Interviewer: Which residue stands out at this site?

Designer: An aspartate on a target helix, where hydrogen bonds from the starting nanobody converge. The target is an HTH arsR-type domain-containing protein from Bacteroidota. Every structure and change in binding here is computed, not measured.

Interviewer: The target sequence is MGVTKRHIHSMRANQIADVAKILSNPARVAIIEYIGDCDGCLCQDISDKIRLSQPTTSQHLQVIKRTGVLKSQFKGKAQYYSIDARKWGQLQTLFNDFFELTKSKMADK

The starting nanobody, numbered sequentially rather than by an antibody scheme, is QVQLQESGGGLVQAGGSLRLSCAVSGISTSDASIYWYRQAPGKQRELVAIIFLNGETYYADSAKGRFTISRDNTKNTVYLQMDNLKPEDTAVYYCNANHAPDRYWGQGTQVTVSS

Modelled complex:
Amino acid sequence: MGVTKRHIHSMRANQIADVAKILSNPARVAIIEYIGDCDGCLCQDISDKIRLSQPTTSQHLQVIKRTGVLKSQFKGKAQYYSIDARKWGQLQTLFNDFFELTKSKMADK
Amino acid sequence: QVQLQESGGGLVQAGGSLRLSCAVSGISTSDASIYWYRQAPGKQRELVAIIFLNGETYYADSAKGRFTISRDNTKNTVYLQMDNLKPEDTAVYYCNANHAPDRYWGQGTQVTVSS
């Protein structure tokens, strides 16, 4: 398998691709939606909800966390996850710009 | 409430320059992508330039090499520097903020380029 040549593409193109990769797995979509509902839930709560093992759920959480959209907080030994609303809004803007620019180019034809 | 106010339009001779400003209140320009559109009489509104959240830019073919979009987050203002203006650039210019899920529009500023 080839490695993506990130250096030949714009920063924006790489950012869009990184976010799309997070959403390319239905387990991660389900995890994000659940975290949006619970607003401060444990890995074990997430794993129980989506019916995956805790190790698998933790791997998905690490992938999502790399985008910066997750906040985590410790209460004692327990780590709780929530969505960073400002970062989430920035991701939404990123995708809306991609769709809007593409739509604008289509209208010029 | 969010407001976008364009300024800097006017009458200029071909080959001249203008700098348009889009002053933003109610949201931070650091949290939005800012678009410039223009609309000439009897024509469809067309995209001119974008400055994205990360500072990268896009220019329509009609603007490349002549127009420069920039942002000053300390003044919460976006600029469109328009050089080597042509009569074809005559239009009302609008700024637009994409602050998803919302989009905001200014009222526009007239640019008129005489031959």
């Amino acid at each position: 398998m080839g490695v993506t040549k990130r250096h030949i593409h714009s920063m924006r193109a790489n950012q869009i691709a990184d976010v799309a990769k997070i959403l390319s797995n239905p387990a991660r979509v389900a995890i994000i939606e659940y975290i949006g509902d619970c607003d401060g839930c444990l890995c074990q709560d997430i794993s129980d909800k989506i019916r995956l093992s805790q190790p698998t759920t933790s791997q998905h959480l690490q992938v999502i966390k790399r985008t910066g959209v997750l906040k985590s907080q410790f209460k004692g030994k327990a780590q709780y996850y929530s969505i960073d609303a400002r970062k989430w809004g920035q991701l939404q803007t990123l995708f809306n710009d991609f769709f809007e620019l593409t739509k604008s180019k289509m209208a010029d034809k | 409430q969010v407001q976008l106010q364009e300024s800097g339009g006017g009458l200029v001779q071909a080959g001249g320059s203008l700098r348009l400003s889009c002053a933003v209140s109610g949201i931070s320009t650091s949290d939005a992508s800012i678009y410039w559109y223009r609309q000439a009489p009897g024509k469809q509104r067309e995209l001119v330039a974008i400055i994205f959240l990360n500072g990268e830019t896009y220019y329509a073919d009609s603007a490349k090499g002549r127009f420069t979009i920039s942002r000053d987050n300390t003044k919460n203002t976006v600029y469109l520097q328009m050089d080597n203006l042509k009569p074809e650039d005559t239009a009302v210019y609008y700024c637009n903020a994409n602050h998803a899920p919302d989009r905001y529009w200014g009222q526009g500023t007239q640019v008129t380029v005489s031959s």

How do they meet?

Designer: That aspartate, the target's Asp97, hydrogen-bonds with binder Ser33 and Tyr35 in CDR1 and Asn98 in CDR3. In CDR2, Phe52 lies against the target's Arg12 and Asp97, Leu53 against its Gln90 and Thr93, and Ile50 against its Leu101.

Interviewer: With the start as the current lead, do Ser30Thr and Asn54Met weaken or strengthen the grip?

Designer: Neither; the predicted grip is essentially unchanged, so the lead stays. In CDR1, serine grazes the target's Arg86, and threonine also brushes Gln90. In CDR2, position 54 trades the target's Met11 for Gln15, while binder Glu56 gains a salt bridge to target Arg12.

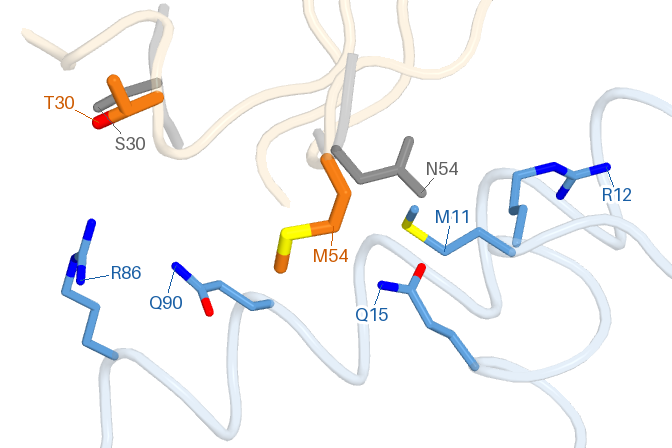
Asn54Met and Ser30Thr near target Met11, Gln15 and Arg86, with old side chains gray, new ones orange and target residues blue. Only one of the repeated predictions is pictured each time, with dashes for its possible hydrogen bonds; the text counts only contacts that most of the models share.

Interviewer: Is the Glu56Tyr and Asn98Lys mutant worth pursuing?

Designer: No, it is predicted to bind far worse. The substitutions remove side chains that hydrogen-bond to the target's Arg12 backbone and Asp97, respectively. The mutant cannot be placed reliably, so the cause is uncertain.

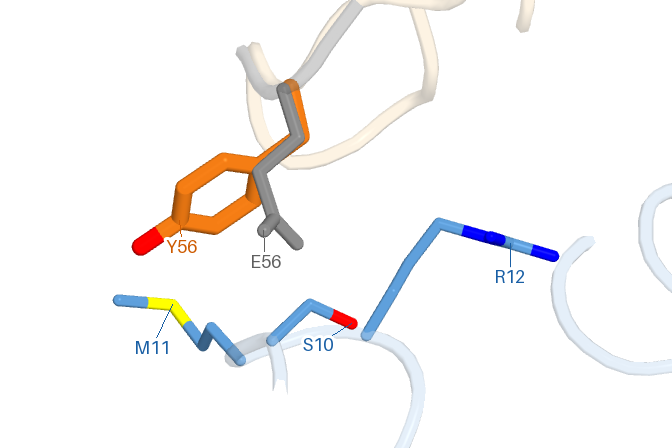
Glu56Tyr laid onto the earlier pose, beside target Ser10, Met11 and Arg12.

Interviewer: Say we engineer in Tyr35Asn and Tyr58Leu. Gain, loss or no real change?

Designer: A large predicted loss, with no trustworthy binding position. Tyr35 bonds to the target's Asp97 and rests against Glu100, while Tyr58 in CDR2 covers its Leu101 and Lys105. Smaller side chains may not span that surface.

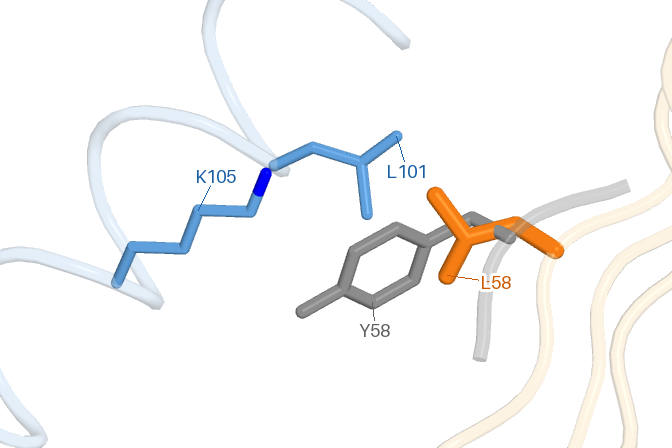
Tyr58Leu beside target Leu101 and Lys105.

Interviewer: Do Ser33Ile and Tyr35Arg leave affinity intact?

Designer: No, predicted affinity drops sharply, and the docking is uncertain. Both original hydroxyls bond to the target's Asp97. Isoleucine's side chain cannot, and arginine, despite its complementary charge, may have the wrong shape.

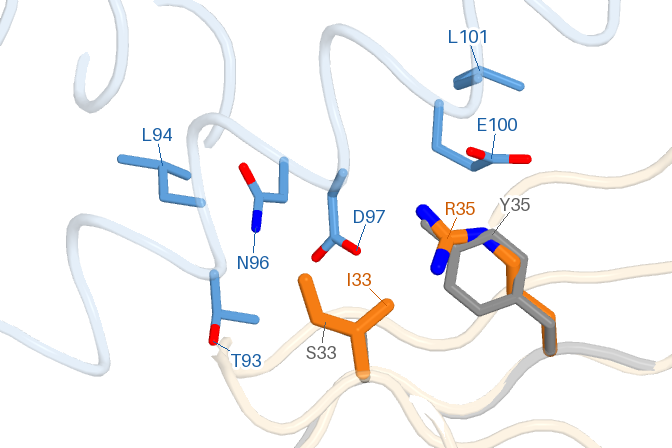
Ser33Ile and Tyr35Arg laid onto the earlier pose, near target Asp97 and Glu100.

Interviewer: Are Glu56Trp and Arg103Lys bad news for binding?

Designer: Yes, binding is modelled as worse. Tryptophan gives up the bond to the target's Arg12 backbone and leans on Met11, which binder Asn54 leaves. In CDR3, lysine turns a glancing contact with target Glu100 into a salt bridge, apparently too little compensation.

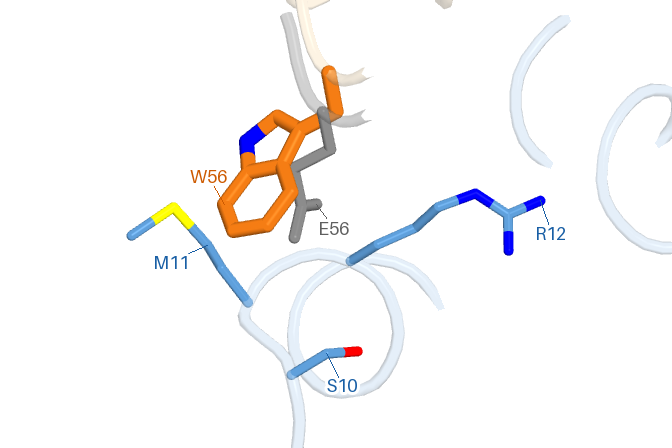
Glu56Trp beside target Ser10, Met11 and Arg12.

Interviewer: Which way do Asn54Leu and Arg103Pro move the grip?

Designer: They weaken it in the prediction. Leucine moves from the target's Met11 to Gln15, and proline loses the faint touch on Glu100. Binder Ala100 also loses its backbone hydrogen bond to target Thr93, perhaps because proline reshapes CDR3.

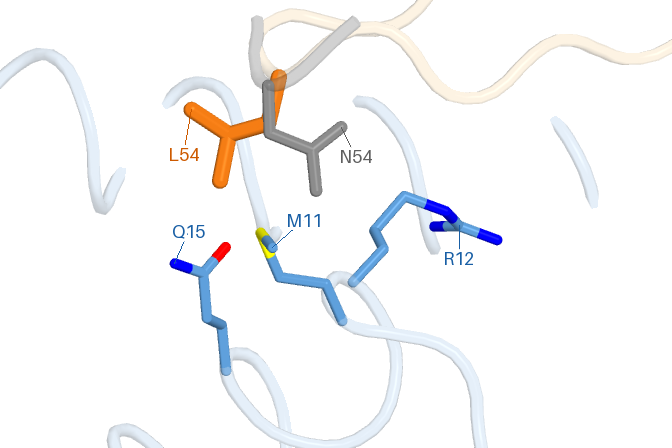
Asn54Leu among target Met11, Arg12 and Gln15.

Interviewer: Is Asn98Asp with Ala100Gly worth pursuing?

Designer: Not for binding, which is predicted to be about the same. Aspartate bonds to the target's Asn96 instead of Asp97, whose like charge sits close. Glycine loses alanine's packing against target Gln92 and Thr93, but its backbone bonds to Thr93 and Asn96. Binder Tyr37 gains a bond to target Glu100, so the changes may cancel.

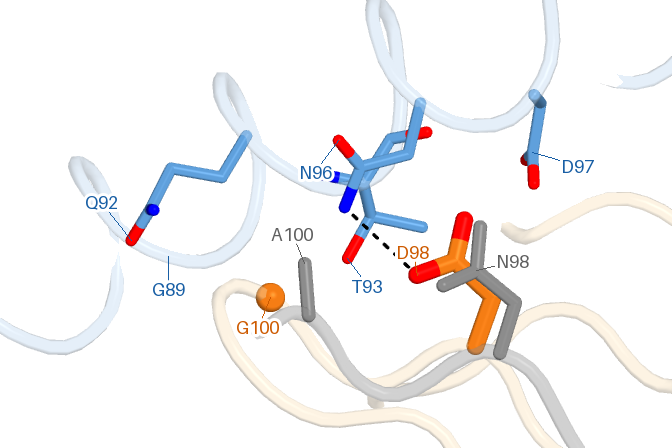
Ala100Gly and Asn98Asp near target Thr93, Asn96 and Asp97.

Interviewer: Suppose we introduce Tyr58Trp and Pro101Ala. Gain or loss?

Designer: A predicted gain, and this becomes the current lead. Tryptophan covers the target's Leu101 and Lys105 with a broader ring. In CDR3, where proline only skims target Gln92, alanine settles against Gln92 and Asn96. Binder Asn98 gains a bond to the target's Thr93 backbone, though binder Ala100 loses some packing. Either substitution could be responsible.

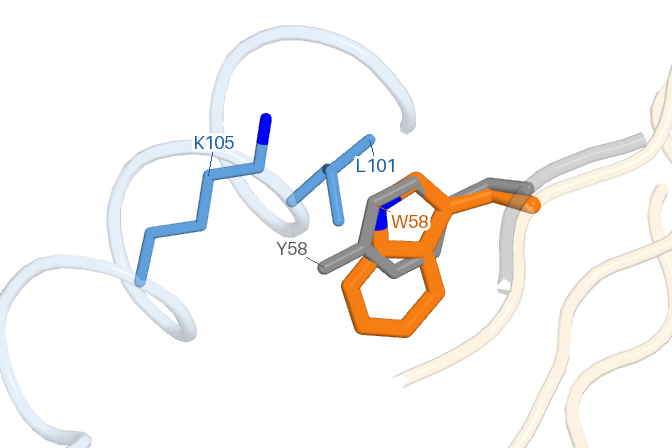
Tyr58Trp beside target Leu101 and Lys105.

Interviewer: Does that lead's affinity survive Phe52Lys and Glu56Thr?

Designer: No, computed affinity falls steeply. Lysine replaces the ring lying against the target's Arg12 and Asp97 with a positive charge near Arg12, probably a repulsive one. Threonine loses the Arg12 backbone bond, and binder Ile50 leaves target Leu101.

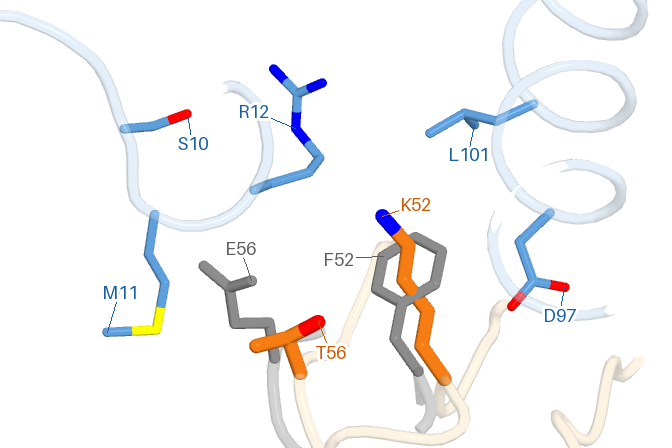
Phe52Lys and Glu56Thr near target Arg12, Asp97 and Leu101.

Interviewer: Are Tyr35Trp and Ala100Ser bad news?

Designer: No, the prediction is good news, and the current lead now carries both. Tryptophan, whose ring NH can donate a hydrogen bond, keeps tyrosine's contacts with the target's Asp97 and Glu100 and also reaches Leu101. Serine, like alanine, touches target Gly89 and bonds through its backbone to Thr93. Binder Arg103 gains a salt bridge to target Asp97. The wider ring plausibly helps, but its effect is not isolated.

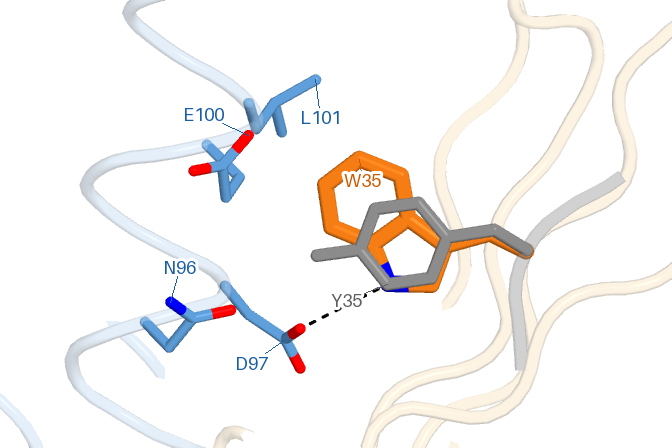
Tyr35Trp near target Asp97, Glu100 and Leu101.

Interviewer: Do Phe52Asp and Ser100Thr weaken or strengthen the grip?

Designer: They are predicted to weaken it greatly. Aspartate forms a salt bridge with the target's Arg12 but sacrifices the ring's packing. Threonine keeps serine's contacts, yet binder Asn98, Ala101 and Arg103 lose contacts with target Thr93, Gln92 and Asn96, respectively.

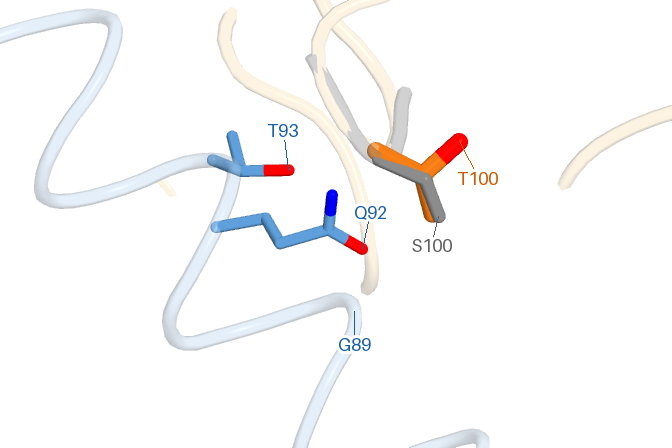
Ser100Thr beside target Gly89, Gln92 and Thr93.

Interviewer: Is the Asp31Glu and Trp58Phe mutant worth pursuing?

Designer: Not for binding; the prediction hardly moves, and the lead stays. In CDR1, glutamate keeps aspartate's salt bridge to the target's Arg86 but drops its bond to Gln90. Phenylalanine still covers target Leu101 and Lys105. Both seem to preserve the essential chemistry.

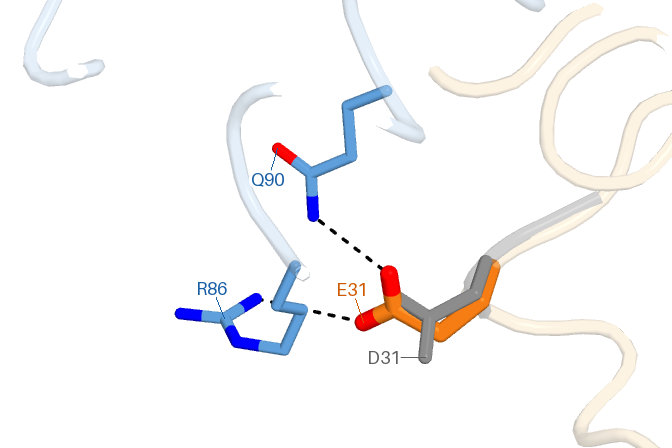
Asp31Glu beside target Arg86 and Gln90.

Interviewer: Say we pair Asp31Glu with Ser100Gln. Gain, loss or no change?

Designer: A predicted loss. Glutamate holds the target's Arg86 and Gln90, and glutamine retains the Gly89 and Thr93 contacts, but binder Asn98 slips off target Thr93. Since Asp31Glu was tolerated before, the long glutamine is the likelier cause, though the contacts explain little.

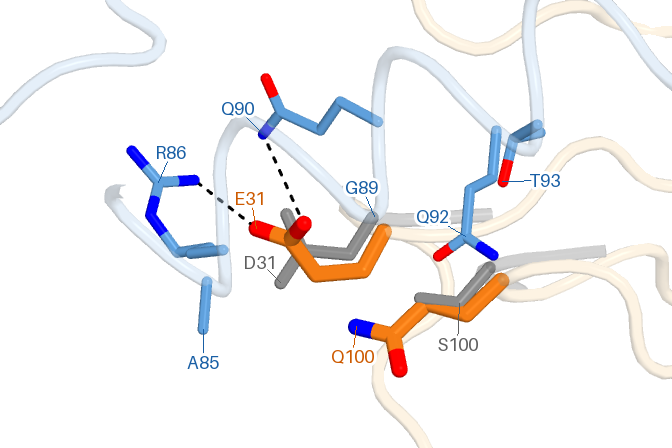
Ser100Gln and Asp31Glu near target Arg86, Gly89, Gln90 and Thr93.

Interviewer: Do Phe52Tyr and Ser100Thr leave affinity intact?

Designer: No, it is expected to drop a long way. Both keep their predecessors' contacts, and CDR2 even gains hydrogen bonds to the target's Gln15 and Met11 backbone. But binder Ala101 and Arg103 again lose target Gln92 and Asn96. Threonine's branch may disturb CDR3, although tyrosine's hydroxyl could also contribute.

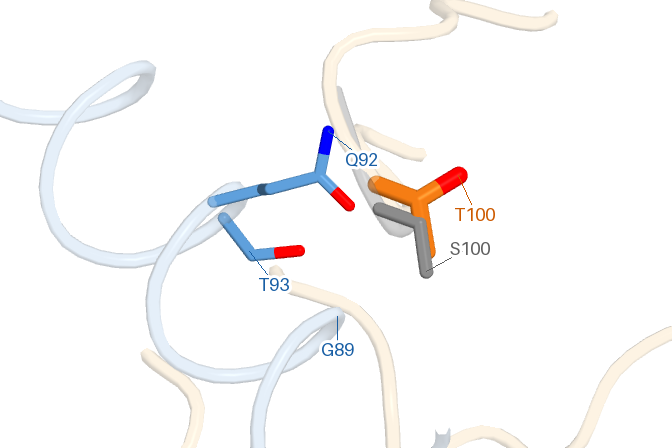
Ser100Thr near target Gly89, Gln92 and Thr93.

Interviewer: Do Asp31Val and Leu53Phe spell trouble?

Designer: Yes, predicted binding is worse. Valine loses the salt bridge to the target's Arg86 and the bond to Gln90. Phenylalanine keeps target Thr93 but exchanges Gln90 for Leu94, and CDR3 sheds packing. More hydrophobic surface apparently cannot replace those polar links.

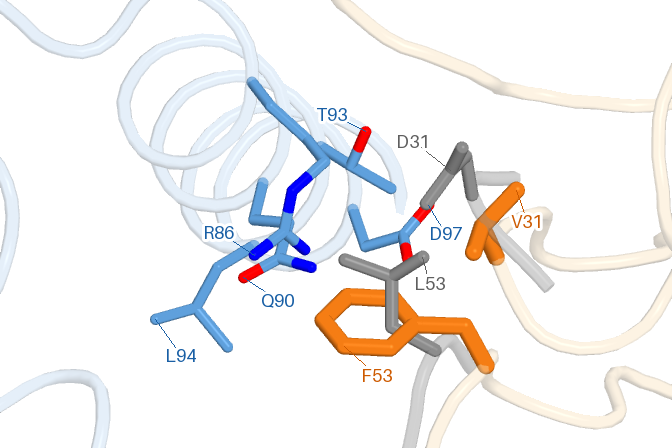
Leu53Phe and Asp31Val near target Arg86, Gln90, Thr93 and Leu94.

Interviewer: What do Asp31Ala and Ser33Asn do to the grip?

Designer: They weaken it severely in the model, which finds no dependable arrangement. Alanine cannot pair with the target's Arg86, and asparagine may be too bulky to reproduce serine's bond to target Asp97.

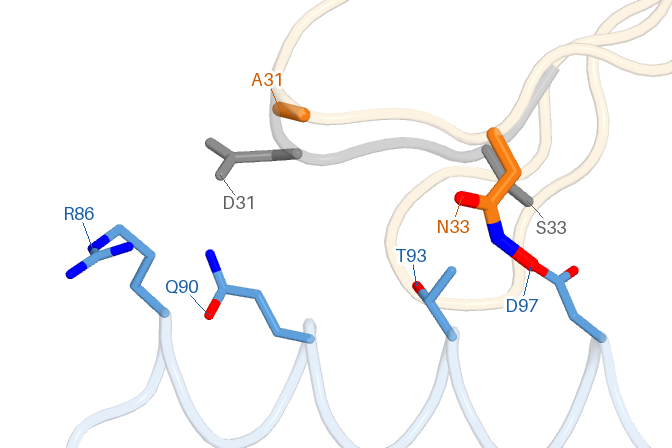
Ser33Asn and Asp31Ala near target Arg86, Gln90 and Asp97.

Interviewer: Is Asn54Asp with Glu56Arg worth pursuing?

Designer: No, it is predicted to bind worse. Position 54 only brushes the target's Met11, Arg12 and Gln15 either way. Arginine loses glutamate's bond to the target's Arg12 backbone and merely grazes Ser10 and Arg12, which seems the likelier cost.

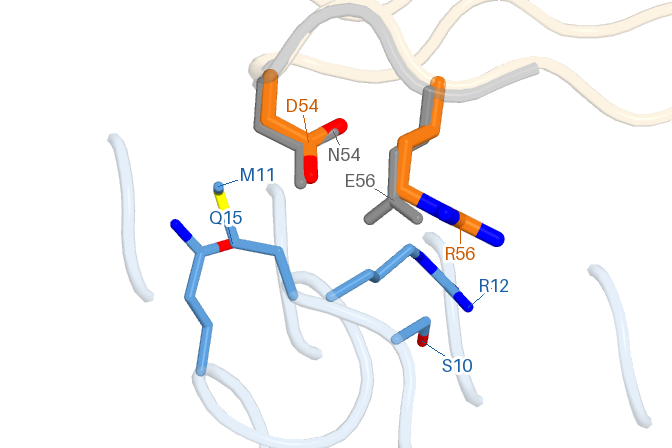
Glu56Arg and Asn54Asp near target Ser10, Arg12 and Gln15.

Interviewer: Suppose we make Asn98Asp and Ser100Asn. Gain or loss?

Designer: No real predicted change, so the lead stands. Aspartate keeps the bond to the target's Asn96 but swaps the Asp97 bond for packing beside a like charge. Asparagine preserves serine's contacts, while binder Arg103 loses target Asn96. The contacts don't explain why this costs so little.

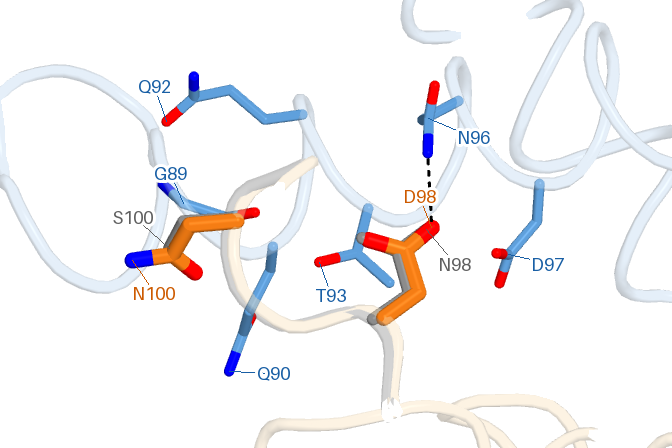
Asn98Asp and Ser100Asn near target Gly89, Thr93, Asn96 and Asp97.

Interviewer: Does affinity hold with Glu56Arg and Ser100Thr?

Designer: No, predicted affinity plunges. Arginine makes no lasting contact where glutamate bonded to the target's Arg12 backbone. Threonine keeps serine's contacts, but binder Asn98 leaves target Thr93, and binder Ala101 leaves target Gln92 and Asn96. Every Ser100Thr mutant fares far worse, which implicates the branched side chain without isolating it.

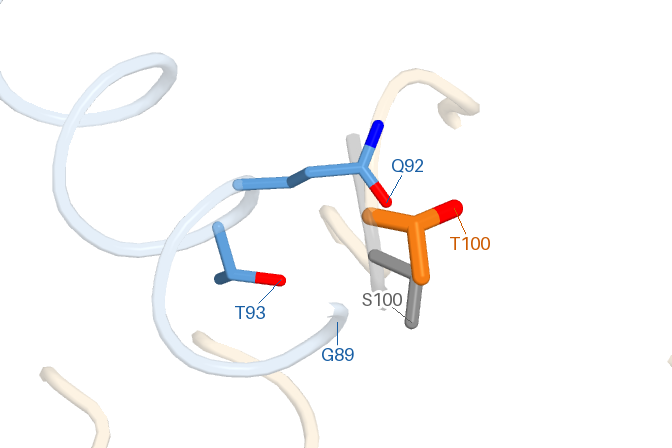
Ser100Thr alongside target Gly89, Gln92 and Thr93.

Interviewer: Which design comes out best overall?

Designer: The one carrying Tyr35Trp, Tyr58Trp, Ala100Ser and Pro101Ala. It is predicted to bind far better than the start, with moderate confidence in the interface.

Its sequence is QVQLQESGGGLVQAGGSLRLSCAVSGISTSDASIWWYRQAPGKQRELVAIIFLNGETWYADSAKGRFTISRDNTKNTVYLQMDNLKPEDTAVYYCNANHSADRYWGQGTQVTVSS

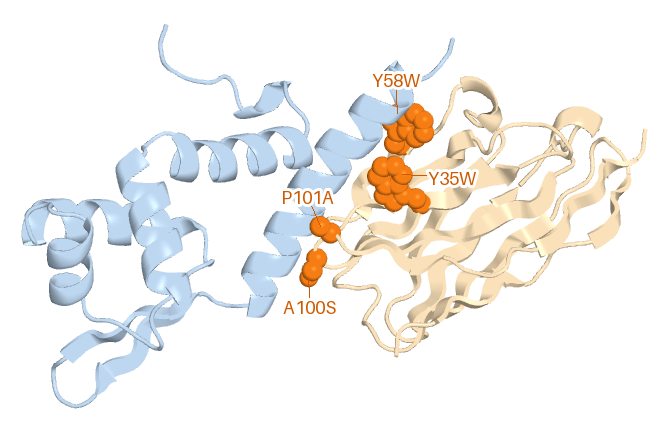
The final complex, target pale blue and binder pale orange, with side chains that differ from the start as orange spheres.

Interviewer: So what does this target want from a binder?

Designer: The predictions favor hydrogen-bond donors around the target's Asp97: a small serine at binder position 33 and tryptophan at 35, supported by Asn98 and Arg103, although 98 tolerates aspartate. They favor aromatic cover, with phenylalanine at 52 against the target's Arg12 and tryptophan or phenylalanine at 58 over its Leu101 and Lys105, alongside binder Ile50 and Leu53. At the edges, they favor an acid at 31 for the target's Arg86 and glutamate at 56 for its Arg12 backbone. In CDR3, compact residues such as binder Ser100 and Ala101 suit the helix from target Gly89 to Asn96.

Because substitutions come in pairs, individual blame remains an inference. Still, the predictions argue against enlarging binder Ser33, losing the ring at 35 or 52, removing the acid at 31 or 56, and placing threonine or glutamine at 100.